Engineer: The target is the bacterial ribonuclease VapC: MSFVLDASVVVAWLLDDEDDPVARAVLERLASEAALVPQAWHVEVRSALLGAERRGRLQPAQADDCLGRARELPVQTDSSPDLDRAFALARARRLSVYDALYLELALRTGTPLATLDRALTGAARAESVGLVRGSTSPDSA
The starting nanobody, numbered sequentially along its chain, is: EVQLVESGGGLVQAGESLRLSCAASGSIAYAFLVGWYRQPPGKQREGVAAIFFTGLEKYAESVKGRFAISKANAKNTVYLQMNSLRPEDTAVYYCKVARSQDEYWGQGTQVTVSS

Folding the sequences together gives this model.
Amino acid sequence: MSFVLDASVVVAWLLDDEDDPVARAVLERLASEAALVPQAWHVEVRSALLGAERRGRLQPAQADDCLGRARELPVQTDSSPDLDRAFALARARRLSVYDALYLELALRTGTPLATLDRALTGAARAESVGLVRGSTSPDSA
Amino acid sequence: EVQLVESGGGLVQAGESLRLSCAASGSIAYAFLVGWYRQPPGKQREGVAAIFFTGLEKYAESVKGRFAISKANAKNTVYLQMNSLRPEDTAVYYCKVARSQDEYWGQGTQVTVSS
């Protein structure tokens, strides 16, 4: 089984509190499932870490540590995006083209999307793309 | 490639404790997941305990409150403290380290709990 992994989830794991139910559910799914990412995901994660460093949220050594951890995530990188479809999705759903790459990948592969971004969540619903949820996993604890 | 060597298994009586160690030949500091799995006699391998790269710990329901996983990054070693052992804990215990798209497994160490 697989799912498309948005950089927003990774930022939550590395920089924020993983108490978010979606972020926790995605983390647990990665123990047994593959994550799919667009090529831009690698750039976005690095951009977020460097941005956090520049704003003083991370010291350089902390940013290096976060990058080391991100490099070890079990992701599979898509190499064949349909950029014209991504452009059309971005226009139709008022997304950046970068965000639309996630939606294009999910649609093309028929897989659910894991994201904490509200705009991308809304676009996924509009396109009938499944969303990774945390609602059923934490009932017992 | 990372090699994993488990130790600390053996024969014990019910109610006793064991501590398993898993020595890694390379760094585990950034590993996405380190964990312990077990294969009971005649059964499929099952997850016992894991630590994710975030520090989140996850345990099989059957071992919660009795087992504790830990890692010492400076020693490249993963531990499993097993308390209040029961005969149903009898299994070969395997260490797993997941890094990027690779999984590494140890050879296993036998734990036998007599009643």

Analyst: All structures here are computed, and each change's effect is inferred from how a model rates the interface, not from measurement.

Engineer: What does F32→L do in the binder's CDR1?

Analyst: That candidate scores far below the starting design. The phenylalanine lies against the target's L27, L30, L73 and P74, and with leucine the model cannot settle on a reliable complex. A broad ring probably fills this hydrophobic patch in a way the smaller side chain cannot.

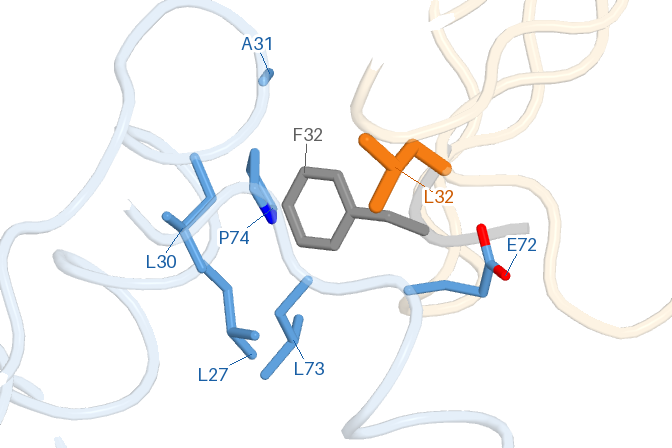
F32→L is shown by the target's L27, L30, L73 and P74, with the old side chain gray, the new one orange and target residues blue. Dashes in these pictures mark polar contacts in a single prediction; only those that persist from model to model count as bonds in the text.

Engineer: And R99→E, in CDR3?

Analyst: It is less likely to bind, by the model. The arginine forms a salt bridge with the target's E72. Glutamate still touches E72 but brings negative charges together, so an attraction presumably becomes a repulsion.

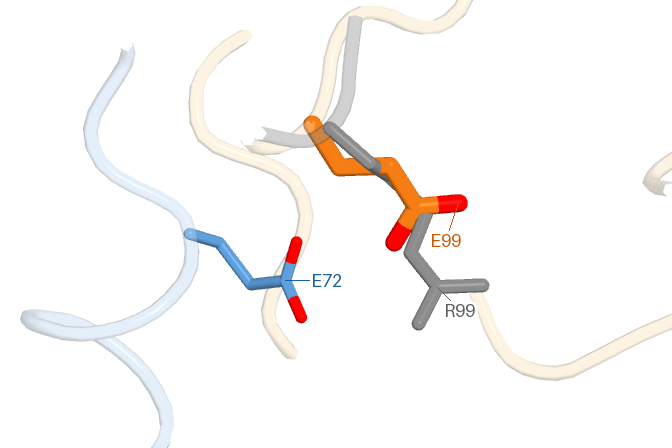
R99→E is shown beside the target's E72.

Engineer: What about L56→F in CDR2?

Analyst: It scores about level with the starting design, which remains the current lead. Leucine touches the target's L27, while phenylalanine also reaches R24 and E28 along that helix. Elsewhere, the binder's S100 loses a backbone hydrogen bond to the target's E72. The wider contact brings no net gain.

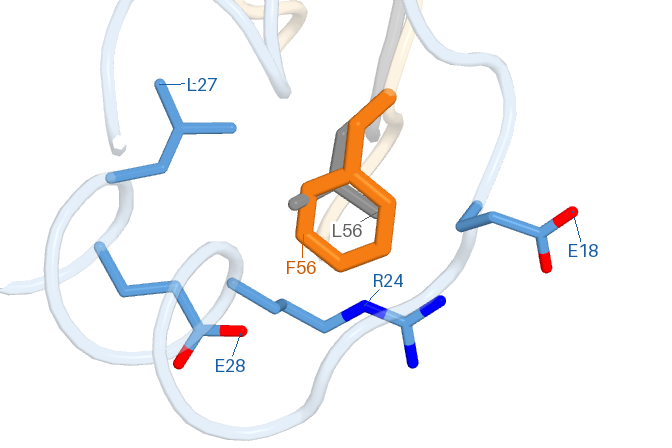
L56→F is shown with the target's R24, L27 and E28.

Engineer: How does T54→E fare in the same loop?

Analyst: The model rates it much less likely to bind. Threonine nestles against the target's W13 and L27 and hydrogen bonds to E18. The glutamate version has no dependable predicted arrangement, but a longer, charged side chain plausibly suits neither the hydrophobic neighbors nor the acidic one.

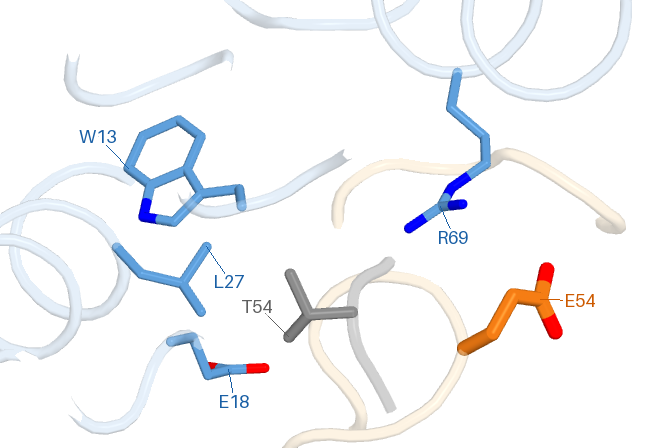
T54→E, laid onto the earlier design's pose, is shown near the target's W13, E18 and L27.

Engineer: Suppose we combine A29→S in CDR1 with L56→Y.

Analyst: That candidate scores above the starting design and becomes the current lead, carrying both changes forward. Binder position 29 has no consistent target contact before or after. Tyrosine 56 extends the leucine's contact with the target's L27 to R24 and E28, and hydrogen bonds to E28. The binder's K96 also gains a hydrogen bond to the backbone of the target's A31. Since phenylalanine made little difference, the tyrosine hydroxyl is a tempting explanation, but the two changes are not separated.

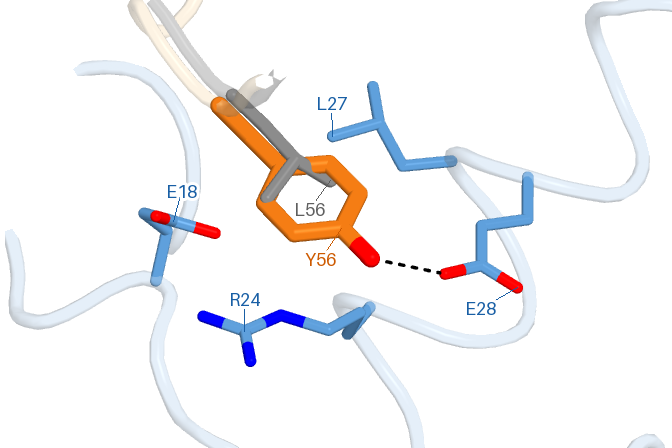
L56→Y is shown with the target's R24, L27 and E28.

Engineer: What happens with Q101→L in CDR3?

Analyst: It is more likely to bind than the current lead, by the model, and takes its place. Glutamine hydrogen bonds to the backbone of the target's V75, whereas leucine lies along P74, V75 and Q76, where a loop runs into a strand. Covering that surface appears to outweigh losing both the glutamine's bond and a backbone hydrogen bond between the binder's S100 and the target's E72.

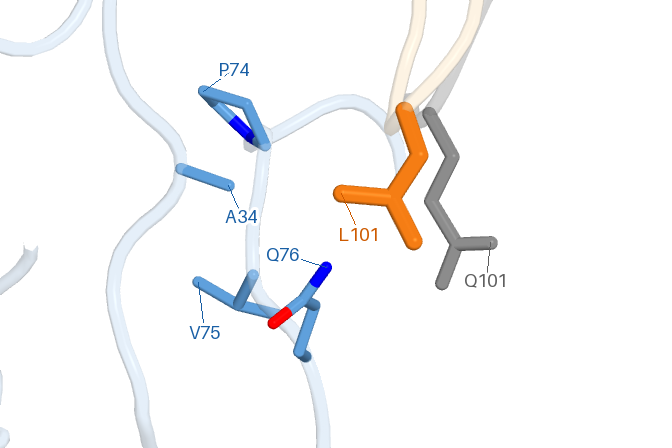
Q101→L is shown against the target's P74, V75 and Q76.

Engineer: How about Y30→R in CDR1 together with Y56→F?

Analyst: The pair scores below the current lead. Tyrosine 30 rests on the target's D65, G68 and R69 and hydrogen bonds to D65. Arginine keeps touching G68 and R69 and makes a salt bridge with D65. Phenylalanine 56 keeps the tyrosine's neighbors but cannot hydrogen bond to the target's E28. Either change could be responsible, and the new salt bridge does not rescue the combination.

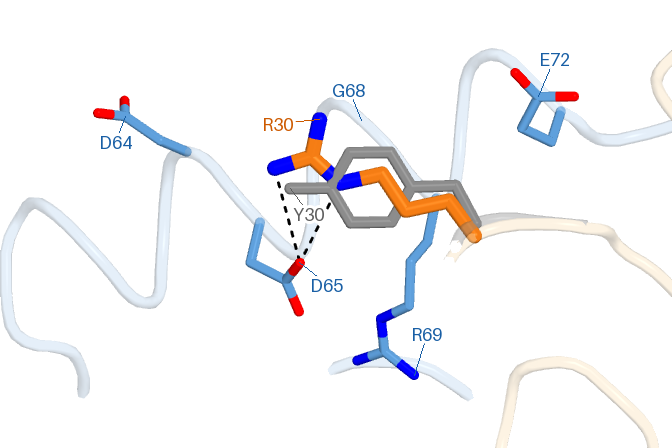
Y30→R is shown with the target's D65, G68 and R69.

Engineer: What does Y56→D do alone?

Analyst: It falls far below the current lead. Aspartate still touches the target's R24 and L27, and even forms a salt bridge with R24, but it loses the contact and hydrogen bond with E28 and sits near the acidic E18. With glutamates flanking this site, a short acid is probably a poor replacement for a large neutral ring.

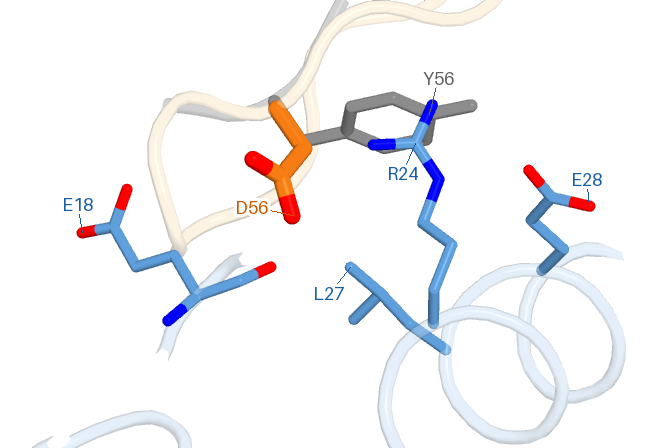
Y56→D is shown among the target's E18, R24, L27 and E28.

Engineer: And F52→I in CDR2?

Analyst: By the model, binding becomes less likely. Phenylalanine spans the target's L27, E28 and A31, while isoleucine reaches only L27. The binder's F32 picks up contact with A31, but its K58 loses touch with E28 and its K96 loses the bond to A31's backbone. Being hydrophobic seems insufficient here without the ring's reach along the helix.

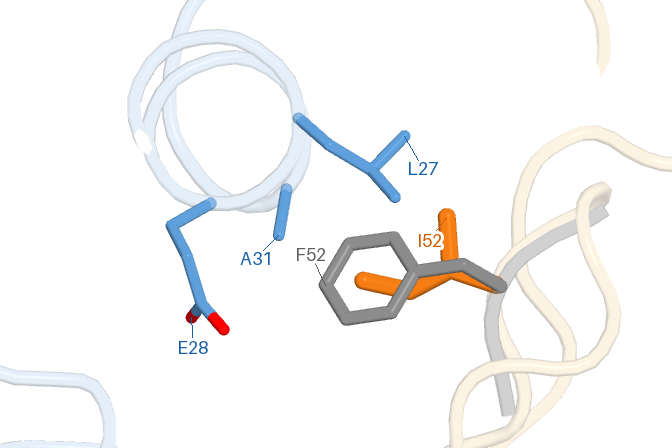
F52→I is shown beside the target's L27, E28 and A31.

Engineer: What comes of Y30→H with F53→E, in CDR2?

Analyst: That candidate is much less likely to bind, by the model. Histidine 30 keeps the hydrogen bond to the target's D65, but of the tyrosine's other neighbors it touches only G68. Phenylalanine 53 sits among the target's W13, L14, L27, R69 and L73, with a backbone hydrogen bond to R69. Glutamate keeps W13 and R69, making a salt bridge with the latter, but loses the leucines and the backbone bond. Putting a charge in this hydrophobic pocket looks costly, though the histidine may share the blame.

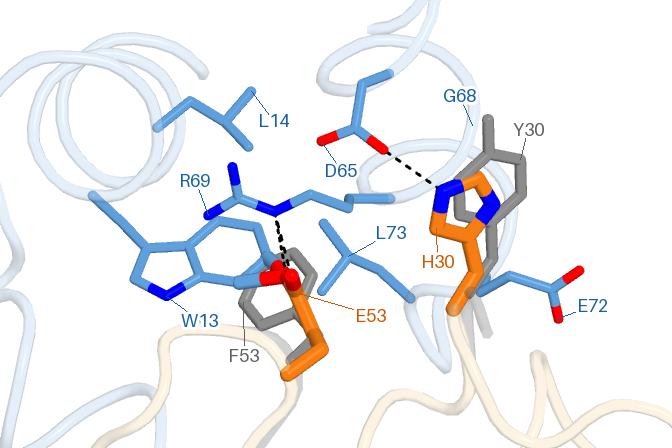
F53→E and Y30→H are shown with the target's W13, L14, D65, G68, R69 and L73.

Engineer: What about L33→Q in CDR1 with F53→Y?

Analyst: It scores far below the current lead. Leucine 33 leans on the target's A31, which glutamine only grazes. Tyrosine 53 keeps L14, R69, L73 and the backbone bond to R69, but loses W13 and L27. The binder's Y30 also loses its hydrogen bond to the target's D65. Both changes add polarity at nonpolar contacts, a plausible cause, though their shares are unknown.

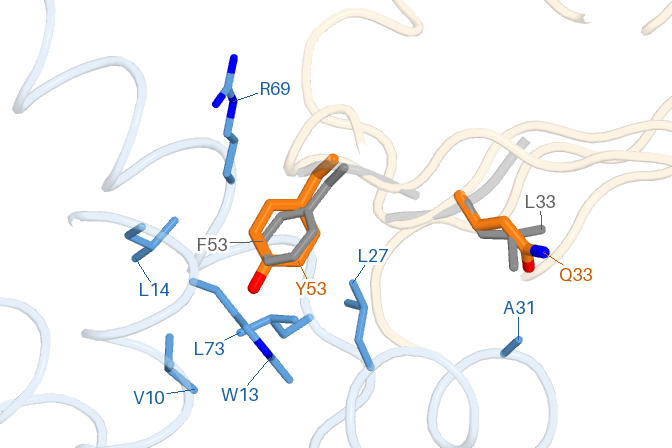
F53→Y and L33→Q are shown with the target's W13, L14, L27, A31, R69 and L73.

Engineer: How does T54→A turn out?

Analyst: Predicted binding is much less likely. In the current lead, threonine touches the target's W13 and L27, whereas alanine loses both and merely brushes R69. Taken with the glutamate result, this suggests that the site needs a close fit from a compact, uncharged side chain, and that alanine is too small to supply it.

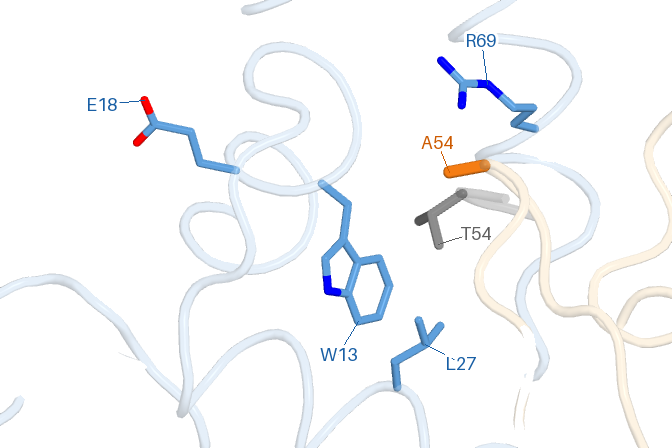
T54→A is shown near the target's W13, L27 and R69.

Engineer: And Y30→F by itself?

Analyst: It scores about the same as the current lead, which keeps its tyrosine. Phenylalanine gives up the hydrogen bond to the target's D65 but still covers D65, G68 and R69. The hydroxyl therefore seems dispensable, and the ring's contact with the helix is probably what this position contributes.

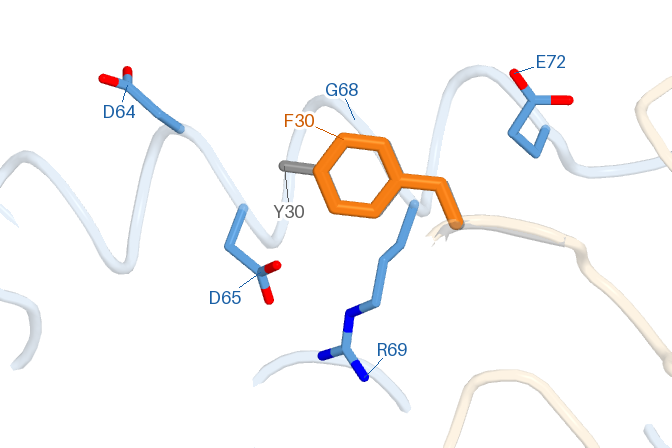
Y30→F is shown against the target's D65, G68 and R69.

Engineer: What does A98→K do in CDR3?

Analyst: It scores above the current lead and is carried forward. Alanine makes no lasting contact with the target. Lysine reaches P74 and hydrogen bonds to the backbone of the target's L30, A31 and E33, where a helix gives way to a loop. Carbonyl oxygens are left exposed at the end of a helix, so a positive amine on a long arm is likely a good match.

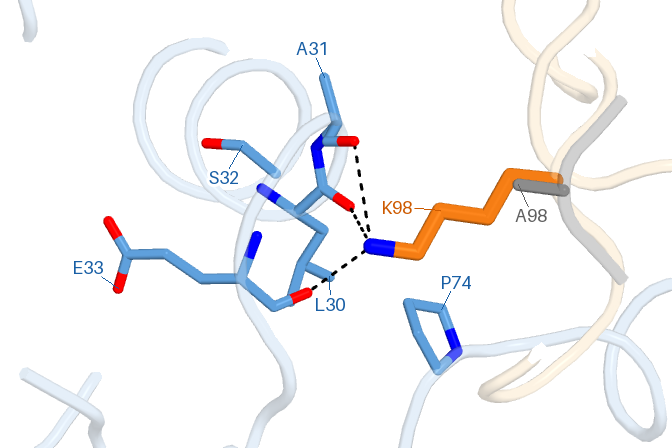
A98→K is shown with the target's L30, A31, E33 and P74.

Engineer: What about S100→I, further along that loop?

Analyst: The model makes it less likely to bind than the current lead. Serine and isoleucine both touch the target's E72 and share a backbone-to-backbone hydrogen bond with it, and the binder's Y30 now touches E72 as well. These contacts do not explain the drop.

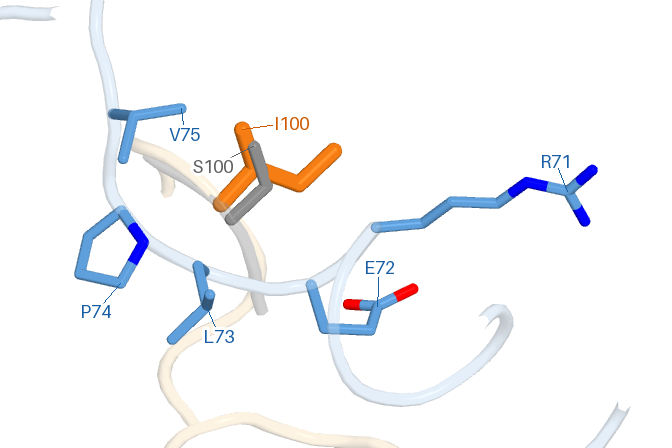
S100→I is shown beside the target's E72.

Engineer: And Y56→L together with K98→Q?

Analyst: That candidate scores below the current lead. Leucine 56 keeps only the target's L27, giving up R24, E28 and the hydrogen bond. Glutamine 98 loses the lysine's bonds to the backbone of the target's L30, A31 and E33, and makes just a glancing contact with P74. Both losses probably matter, but their effects cannot be separated.

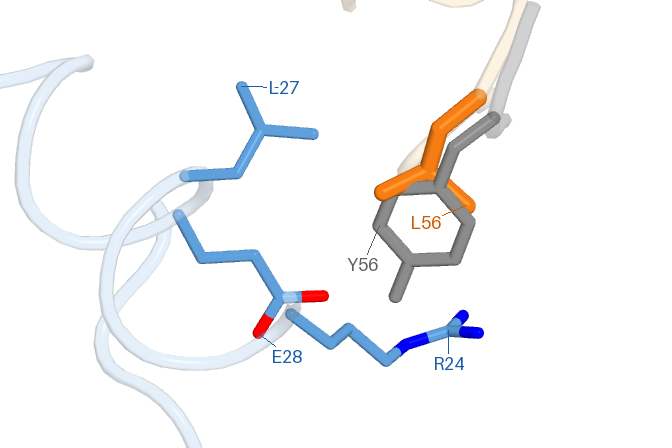
Y56→L is shown with the target's R24, L27 and E28.

Engineer: Which design comes out best overall?

Analyst: The one carrying A29→S, L56→Y, A98→K and Q101→L. It scores far above the starting design, and the model is confident of its interface. Its sequence is: EVQLVESGGGLVQAGESLRLSCAASGSISYAFLVGWYRQPPGKQREGVAAIFFTGYEKYAESVKGRFAISKANAKNTVYLQMNSLRPEDTAVYYCKVKRSLDEYWGQGTQVTVSS

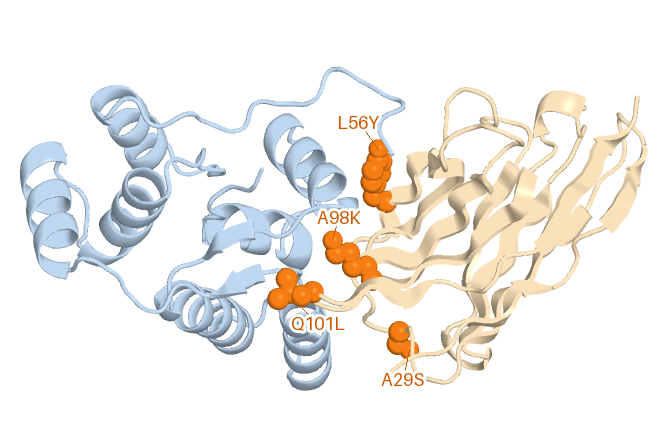
The whole final complex is shown with the target pale blue, the binder pale orange and side chains that differ from the start as orange spheres.

Engineer: So what does this target want from a binder?

Analyst: The predictions favor aromatic rings over its hydrophobic surface: the binder's F32 against the target's L27, L30, L73 and P74, and F52 along L27, E28 and A31. The binder's T54 should stay, fitted against the target's W13 and L27. F53 in the neighboring pocket and L33 are also best kept, though they are only changed in combinations.

Around that core, the model favors tyrosine at binder position 56 reaching the target's E28, lysine at 98 for the helix end, arginine at 99 opposite E72, serine at 100, and leucine at 101 along P74 to Q76. Position 30 accepts tyrosine or phenylalanine.

The predictions argue against shrinking the side chains at binder positions 32, 52 and 54, adding a bulky isoleucine at 100, or placing acids at 54, 56, 99 and probably 53. A new salt bridge is no guarantee of progress here, since every candidate that gains one at the expense of an aromatic ring scores lower.